# Antibody recognition of small ribosomal subunit protein uS9

The target was small ribosomal subunit protein uS9.

Target sequence: METIINAVGRRKAAVARVYLFKAVSSTPSILINGRNLDQYFPIKELAAKVTDPINTVETGKNYDVKITVNGGGLKGQAEAIRMGISRALVKANADDRKPLKEKKFLTRDAREVERKKFGKRKARRSTQFSKR

Starting antibody Fv, numbered sequentially along each chain: VH: QVQLVQSGAEVKKPGASVKVSCKASGYIASNDASNWVRQAPGQGLEWMGDILFGYGITQYDKKFQGRVTMTRDTSISTAYMELSRLRSDDTAVYYCARILYGDSVFNSMDVWGQGTTVTVSS VL: DIQMTQSPSFLSASVGDRVTITCRASQGIYIAVAWYQQKPEKAPKRLIYAADTLESGVPSRFSGSGSGTEFTLTISSLQPEDFATYYCQQLWTAPYTFGQGTKLEIK

Co-folded model of the target and the binder:
């Protein structure tokens, strides 16, 4: 069995576990807790949160996506899924990181990178972000 | 440990409806699915559909679409399956079963109810 | 819809035998398969999920294998309590179809 790429996304109480499989058709599937995208998120604004990262990168069309999500409300779940798909896509192809980060679909990674890079307090003060 | 307890046996005439209940004795998460599976006498298992317990999102096998309705009452941890316009070949044992989402993407039915016998005879 | 073709439909075996039951899916389903045991007048009981993961409390003589389209359930040394009907089920996408079953009887 080929190695399956997976990642976790979180938003408030929602936790999404996302698995990517190489697509076998030109119209890849998205399955959420055993349902098609439109069945799980009939509200188009929420369904768009799921497809946004897939549509942001050229490699997104290469995968069938299977998701389990628990906790929170449906909006929080859609946002957790967006993060999880984005993190899985970056694992599959590191070149996808930049466009996904620019859309802020990888929120935690931005904070982890800055904390790691600028552990010194003086570097933080020179950024002048405290000026509102 | 969750246990699923179903309502008692039913005898119905053709053309009637039946509503089977499935009560959980433990915690049921919003993303848990209550599945319904039937088994005609001497026959195999047939999946009918499911409902996400907290969100009320359903899906049905097209064989039953238009005749089956799955609902739930979250205040009493109970799922329902109603089958209308009954025929004699709807005679079966009807099971509820849980699929737990959130631990893995390859989920299956880990807990089953005891079954409810529905007999449809003229 | 995904068809699950289970074989054999009927199997007669003796205590201590090794038995193998096969399921074939009509399309690739990765490892989205579960196996159930059903005794007369009882609800099914899950034995194996995700093709090869043994349910807690199920004896180690039960094992599952396979991926894609072909899956097997093996009982390495048959015990008296193992005489039952066995079903596979695909759980890749709805409808979550079952195989037609394998009735395992004592010889």
């Amino acid at each position: 069995m080929e190695t399956i790429i997976n990642a976790v996304g979180r938003r408030k109480a929602a936790v999404a576990r996302v698995y990517l499989f190489k697509a076998v058709s030109s119209t890849p599937s998205i399955l959420i807790n055993g349902r098609n995208l439109d069945q799980y998120f009939p509200i188009k604004e929420l369904a768009a949160k799921v497809t946004d990262p897939i549509n942001t990168v050229e490699t997104g069309k290469n995968y069938d996506v299977k998701i389990t999500v628990n906790g929170g409300g449906l909006k929080g779940q859609a946002e957790a899924i967006r993060m999880g798909i984005s993190r899985a896509l970056v694992k599959a192809n590191a070149d996808d990181r930049k466009p996904l980060k620019e859309k802020k679909f990888l929120t935690r990674d931005a904070r982890e990178v800055e904390r790691k890079k600028f552990g010194k307090r003086k570097a933080r003060r020179s950024t002048q972000f405290s000026k509102r | 440990q969750v246990q699923l307890v179903q309502s008692g046996a039913e005898v119905k005439k053709p053309g009637a409806s039946v509503k089977v209940s499935c009560k959980a004795s433990g915690y049921i998460a919003s993303n848990d699915a209550s599945n319904w599976v039937r088994q005609a006498p001497g026959q195999g298992l047939e999946w009918m559909g499911d409902i996400l317990f907290g969100y009320g999102i359903t899906q049905y096998d097209k064989k039953f679409q238009g005749r089956v309705t799955m609902t739930r009452d979250t205040s009493i941890s109970t799922a329902y399956m109603e089958l209308s316009r009954l025929r004699s070949d709807d005679t079966a044992v009807y099971y509820c079963a849980r699929i737990l989402y959130g631990d893995s993407v390859f989920n299956s039915m880990d807990v089953w109810g005891q079954g409810t016998t529905v007999t449809v005879s003229s | 819809d995904i068809q699950m073709t289970q074989s054999p439909s009927f199997l007669s075996a003796s205590v201590g035998d090794r038995v193998t039951i096969t399921c074939r899916a009509s399309q690739g389903i990765y490892i989205a398969v579960a196996w159930y045991q059903q005794k007369p007048e009882k609800a099914p009981k899950r034995l194996i999920y995700a093709a090869d993961t043994l349910e807690s409390g199920v004896p180690s003589r039960f094992s599952g294998s396979g991926s894609g389209t072909e899956f097997t359930l093996t009982i390495s040394s048959l015990q008296p309590e193992d005489f039952a009907t066995y079903y596979c089920q695909q759980l890749w996408t709805a409808p979550y179809t079952f195989g037609q079953g394998t009735k395992l009887e004592i010889k």

All structures and effects on binding were predicted by computer, and none was measured.

## The light-chain loops and CDR-H2

The first mutant carried light-chain p.Trp92Glu, in CDR-L3. The tryptophan had rested against the target's Phe21, Leu31 and Lys66, and its backbone had hydrogen-bonded to that lysine. In short, p.Trp92Glu was predicted to leave binding about the same, and the starting design remained the incumbent, or best design so far. The glutamate gave up those contacts for a salt bridge with target Lys66, which suggested that charge pairing could compensate for the lost packing.

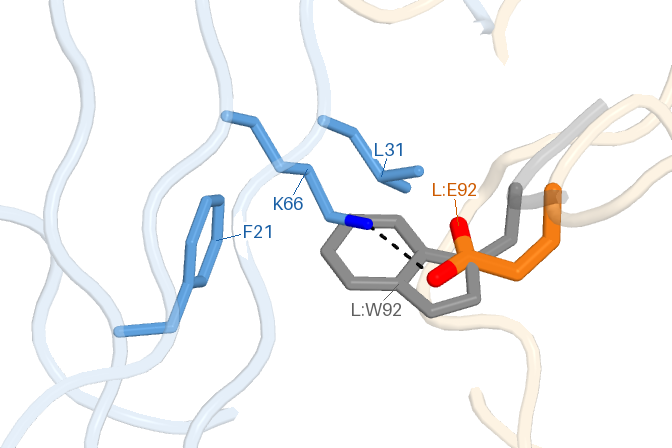
Light-chain p.Trp92Glu, with the old side chain in gray, the new one in orange, and target Phe21, Leu31 and Lys66 in blue. Each close-up shows one of several predicted models, with close polar atoms joined by dashes; some don't hold up in repeat predictions, and the text doesn't count them.

Light-chain p.Tyr30Met replaced a CDR-L1 tyrosine that lay against target Met1 and Phe21. In this mutant, predicted binding was about as strong as in the incumbent, and the edit was not kept. Methionine retained both partners and added target Ile4, although light-chain Trp92 lost touch with target Leu31. A flexible nonpolar chain apparently served this hydrophobic patch as well as a ring did.

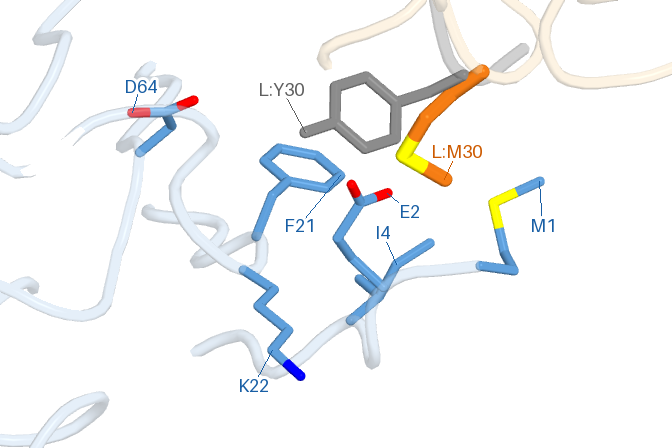
Light-chain p.Tyr30Met beside target Met1, Glu2, Ile4, Phe21, Lys22 and Asp64.

In CDR-H2, heavy-chain p.Leu52Met altered a leucine that touched target Arg35 and Tyr40. The mutant was expected to bind about as well as the incumbent, so leucine stayed. Methionine held the same contacts and also reached target Asn33. Elsewhere, target Arg17 exchanged a hydrogen bond to the backbone of heavy-chain Gly102 for a salt bridge with heavy-chain Asp103. The two similarly sized nonpolar side chains seemed interchangeable.

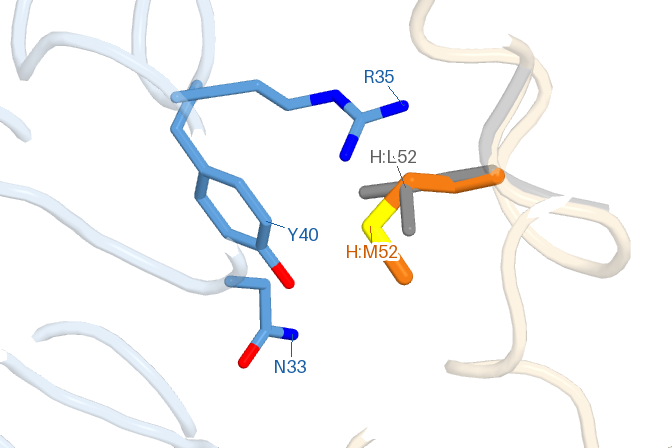
Heavy-chain p.Leu52Met with target Asn33, Arg35 and Tyr40.

## The light-chain loops and CDR-H3

Light-chain p.Trp92Leu again removed the tryptophan that covered target Phe21, Leu31 and Lys66. The predicted result was far weaker binding, and the edit was discarded. The mutant could not be placed reliably on the target, so its contacts were unknown. Leucine probably offered neither the broad surface of tryptophan nor the compensating charge of glutamate.

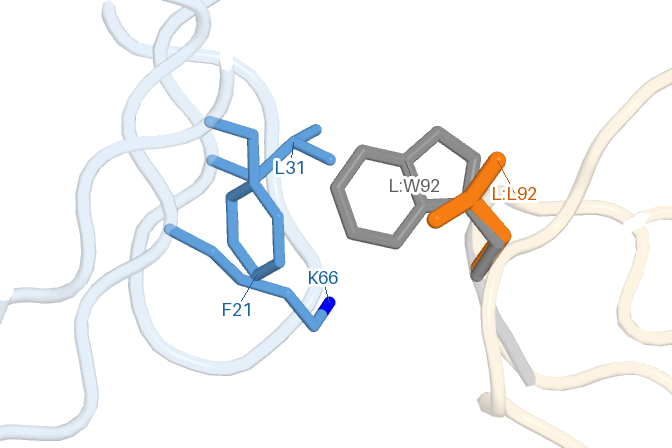
Light-chain p.Trp92Leu laid onto the earlier design's pose, with target Phe21, Leu31 and Lys66.

Heavy-chain p.Gly102Gln added a side chain to a CDR-H3 residue whose backbone hydrogen-bonded to target Arg17. Modelled binding was about as strong as in the incumbent, which stayed in place. The hydrogen bond survived, and light-chain Trp92 picked up a contact with target Asp64. A contact made through the main chain presumably depended little on the side chain.

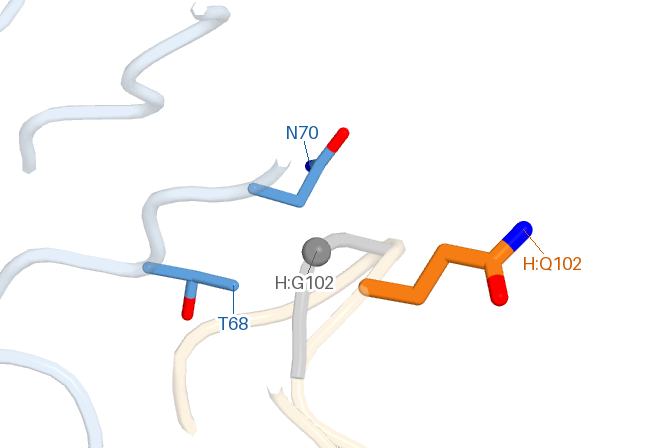
Heavy-chain p.Gly102Gln near target Thr68 and Asn70.

Light-chain p.Tyr30Ser shortened the residue that leaned on target Met1 and Phe21. This mutant was predicted to bind less tightly than the incumbent and was dropped. The antibody adopted a different pose, in which the serine only grazed target Lys91. Since methionine had been tolerated, the position appeared to need nonpolar bulk, which a small polar residue could not supply.

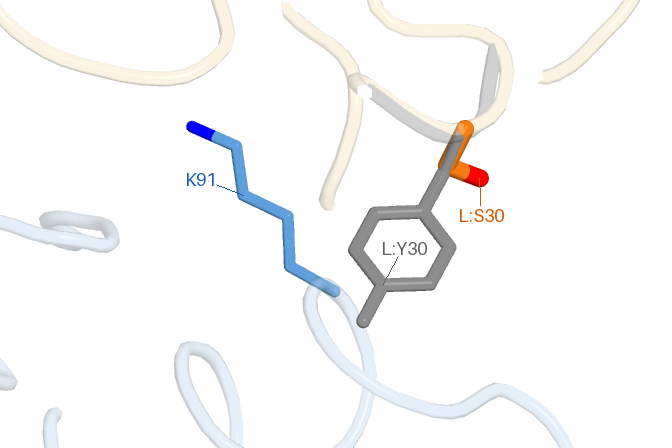
Light-chain p.Tyr30Ser with target Lys91, the old binder laid onto the new pose.

Heavy-chain p.Phe106Tyr put a hydroxyl on a CDR-H3 ring that met target Phe21. The short answer was no appreciable change in predicted binding, and phenylalanine was retained. Tyrosine met the same target residue, while light-chain Tyr30 gained a contact with target Val24. The aromatic ring, common to both side chains, probably did the work.

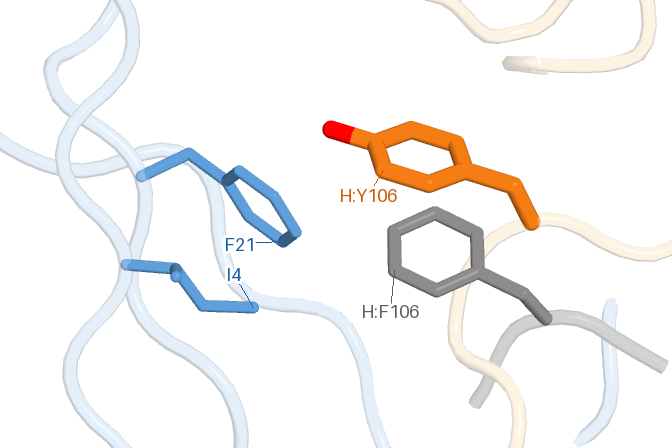
Heavy-chain p.Phe106Tyr beside target Ile4 and Phe21.

## CDR-H2 around target Tyr40

Heavy-chain p.Tyr55Asn removed a tyrosine that lay against target Leu74 and hydrogen-bonded to target Gln77 and the backbone of target Gly72. In this mutant, computed binding was stronger than in the incumbent, and it became the new incumbent. The asparagine merely brushed target Tyr40. Heavy-chain Leu52 gained contact with target Asn33, while CDR-H3 lost hydrogen bonds to target Asn33 and Arg17 and packing against target Thr68. These contacts did not explain the gain, though the smaller residue may have let the loop settle more comfortably.

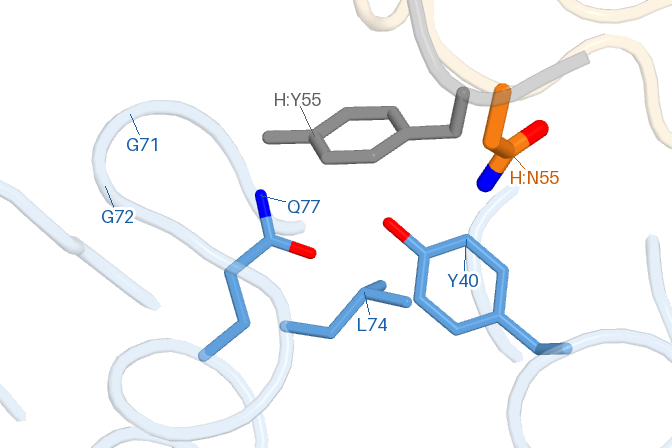
Heavy-chain p.Tyr55Asn with target Tyr40, Gly71, Gly72, Leu74 and Gln77.

On that background, heavy-chain p.Ile57Leu changed a residue that touched target Arg35 and Tyr40 and hydrogen-bonded to the arginine through its backbone. The mutant was expected to bind about as well as the incumbent and was not carried forward. Leucine preserved the hydrogen bond and the tyrosine contact but no longer packed against the arginine. The position of the side-chain branch seemed to matter little.

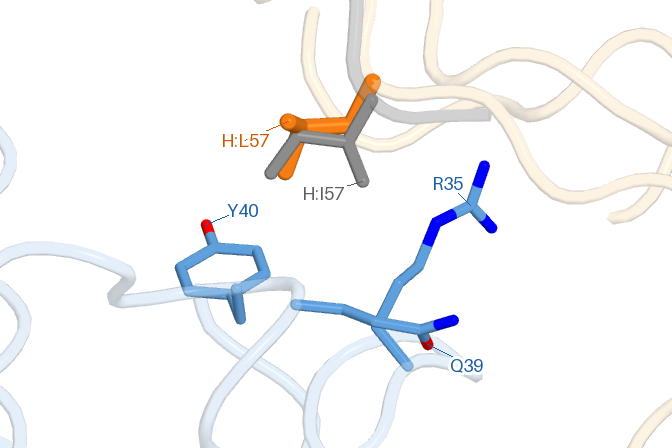
Heavy-chain p.Ile57Leu beside target Arg35, Gln39 and Tyr40.

## CDR-H3 and CDR-H1

Heavy-chain p.Leu100His changed a CDR-H3 residue that had no persistent contact with the target. In brief, binding was predicted to be better, and the edit joined heavy-chain p.Tyr55Asn in the incumbent. Histidine made no lasting target contact either, but heavy-chain Val105 now packed against target Ile67. The benefit was probably indirect, perhaps arising from the shape of the loop.

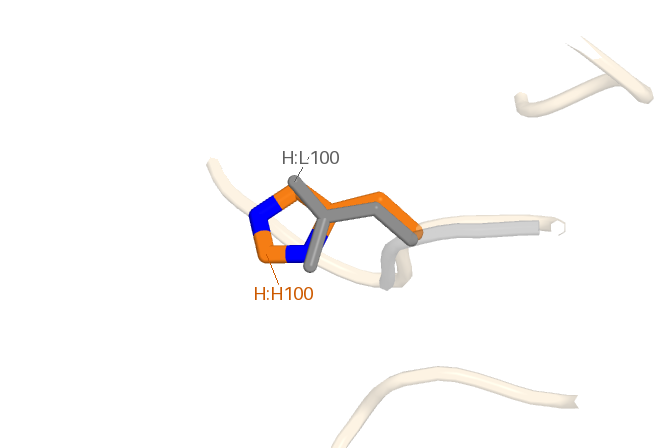
Heavy-chain p.Leu100His, with no target residue near enough to be drawn.

In CDR-H1, heavy-chain p.Asn31Leu replaced an asparagine resting on target Asn70. Predicted binding was about as strong as in the incumbent, so asparagine stayed. Leucine reached target Thr68 as well as Asn70, and heavy-chain Ser30 and Asn55 gained hydrogen bonds to target Asn70 and Tyr40, respectively. CDR-H3, however, lost contacts with target Ile67 and Thr68, so gains and losses may have cancelled.

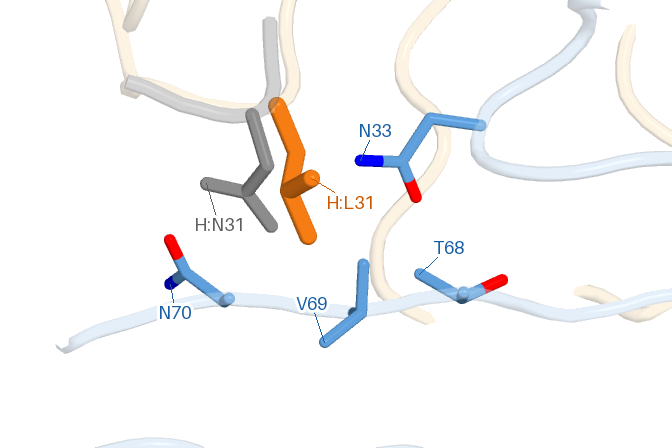
Heavy-chain p.Asn31Leu with target Asn33, Thr68, Val69 and Asn70.

Heavy-chain p.Tyr101Arg exchanged a CDR-H3 ring that spanned target Asn33, Gly34 and Thr68. The mutant was predicted to hold the target about as well as the incumbent and was set aside. Arginine packed against target Asn33 and hydrogen-bonded to its backbone, and CDR-H1 gained hydrogen bonds to target Val69 and Asn70. These gains were perhaps offset by the lost packing and by placing a positive charge near target Arg35.

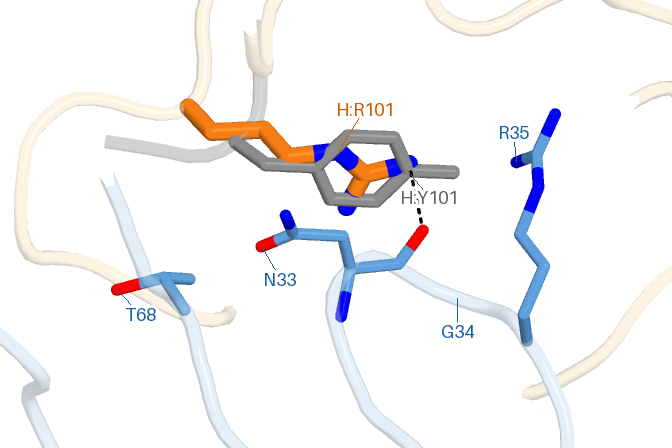
Heavy-chain p.Tyr101Arg beside target Asn33, Gly34, Arg35 and Thr68.

Heavy-chain p.Tyr101His put a smaller ring where that tyrosine touched target Asn33, Gly34 and Thr68. The predicted upshot was weaker binding, and tyrosine was retained. Like arginine, histidine packed against target Asn33 alone and hydrogen-bonded to its backbone, but no new CDR-H1 bonds accompanied it. The loss of tyrosine's wider coverage therefore seemed to go uncompensated.

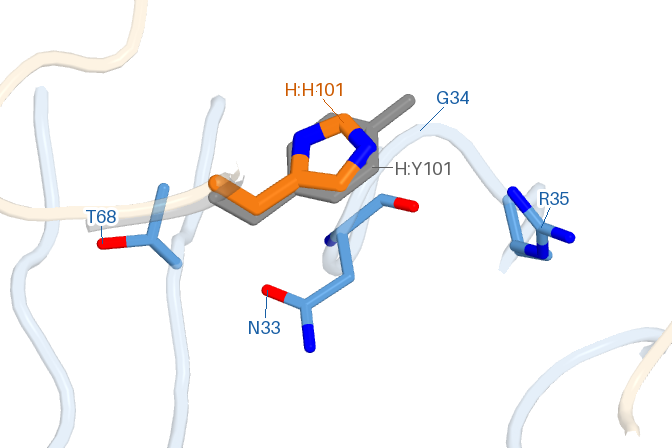
Heavy-chain p.Tyr101His beside target Asn33, Gly34, Arg35 and Thr68.

Heavy-chain p.Val105Pro altered a CDR-H3 valine seated on the target's strands at Tyr19, Phe21, Lys66 and Ile67. In this mutant, modelled binding was stronger than in the incumbent, and the edit was carried forward. Proline lost the contact with target Ile67, kept the others, and added a backbone hydrogen bond to target Lys66. Its ring restricts the main chain, and may have held the carbonyl in position for that bond while preserving a compact nonpolar surface.

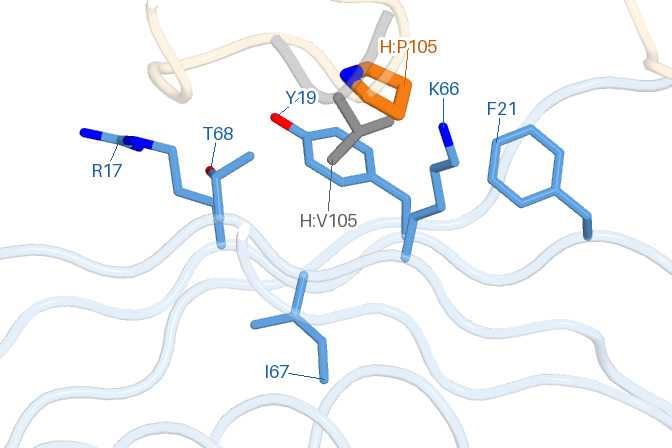
Heavy-chain p.Val105Pro with target Arg17, Tyr19, Phe21, Lys66, Ile67 and Thr68.

## The heavy chain near target Arg35 and the strands

Heavy-chain p.Asn107Pro introduced another proline into CDR-H3, at a residue in only glancing contact with target Thr68. The mutant was expected to bind about as well as the incumbent and was not adopted. The proline formed no stable contact with the target. Stiffening the loop apparently brought no advantage at a position so little engaged.

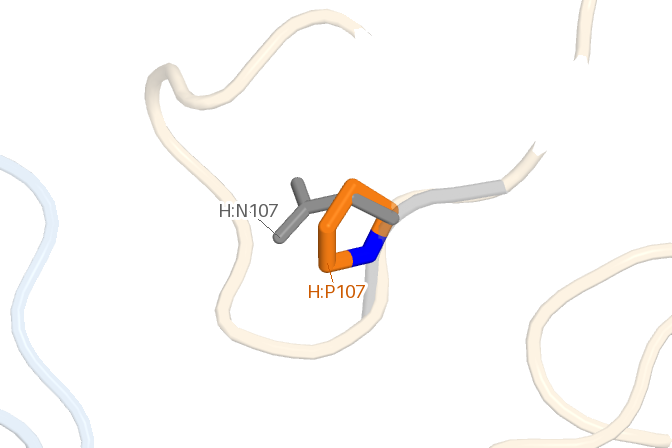
Heavy-chain p.Asn107Pro, the old binder laid onto the new pose, with no target residue near enough to be drawn.

Heavy-chain p.Thr58Gln lengthened a CDR-H2 residue that just skimmed target Arg35. Put briefly, computed binding was about the same, and threonine stayed. Glutamine made the same faint contact, consistent with a peripheral position where either polar side chain would serve.

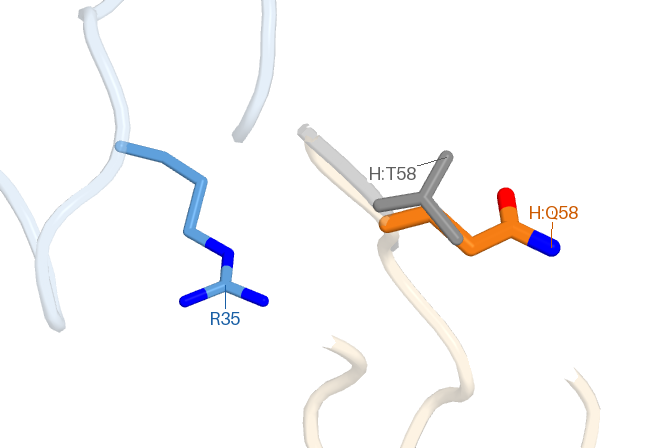
Heavy-chain p.Thr58Gln near target Arg35.

Heavy-chain p.Pro105Met replaced the proline that sat on target Tyr19, Phe21 and Lys66 and hydrogen-bonded to that lysine through its backbone. Predicted binding was weaker than in the incumbent, so proline was kept. Methionine touched target Ile4, Tyr19 and Phe21, but both it and light-chain Leu91 lacked the earlier backbone hydrogen bonds to target Lys66. New contacts elsewhere, including a hydrogen bond from heavy-chain Asn107 to that lysine, seemingly fell short of replacing them. The long, flexible side chain probably disturbed the close fit of the loop.

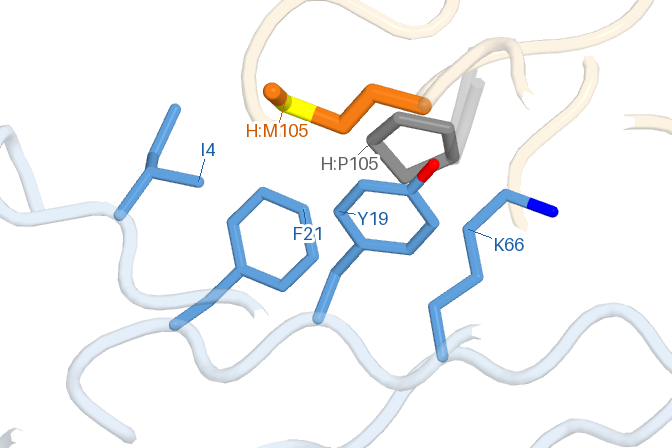
Heavy-chain p.Pro105Met with target Ile4, Tyr19, Phe21 and Lys66.

## The whole interface

The best design of the series carried heavy-chain p.Tyr55Asn + p.Leu100His + p.Val105Pro with an unchanged light chain, and was predicted to bind far better than the starting antibody.

Final sequence: VH: QVQLVQSGAEVKKPGASVKVSCKASGYIASNDASNWVRQAPGQGLEWMGDILFGNGITQYDKKFQGRVTMTRDTSISTAYMELSRLRSDDTAVYYCARIHYGDSPFNSMDVWGQGTTVTVSS VL: DIQMTQSPSFLSASVGDRVTITCRASQGIYIAVAWYQQKPEKAPKRLIYAADTLESGVPSRFSGSGSGTEFTLTISSLQPEDFATYYCQQLWTAPYTFGQGTKLEIK

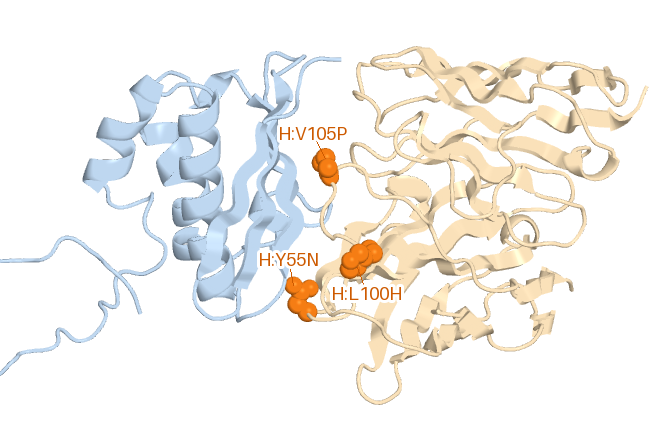
The whole final complex, with the target in pale blue, the binder in pale orange, and the side chains of heavy-chain p.Tyr55Asn + p.Leu100His + p.Val105Pro as orange spheres.

The predictions favored a binder that covered the target's strands around Tyr19, Phe21 and Lys66 with nonpolar side chains and engaged the lysine through backbone hydrogen bonds. At heavy-chain position 105 they preferred compact, rigid proline to valine or methionine, while heavy-chain 106 accepted phenylalanine or tyrosine. Light-chain 92 called for the broad ring of tryptophan or a glutamate able to pair with target Lys66, and light-chain 30 for the bulk of tyrosine or methionine.

Around target Asn33, Gly34, Arg35 and Tyr40, the modelled interface rested on nonpolar side chains at heavy-chain 52 and 57 and a long-reaching tyrosine or arginine at heavy-chain 101. Heavy-chain Asp50 formed a salt bridge with target Arg35, and heavy-chain Gln59 hydrogen-bonded to the backbone of target Gly34, although neither was varied. At positions with little direct contact in the final design, the predictions favored asparagine over tyrosine at heavy-chain 55 and histidine over leucine at heavy-chain 100.

The substitutions predicted to weaken binding, and so to be avoided, were serine at light-chain 30, histidine at heavy-chain 101, methionine at heavy-chain 105 and, above all, leucine at light-chain 92.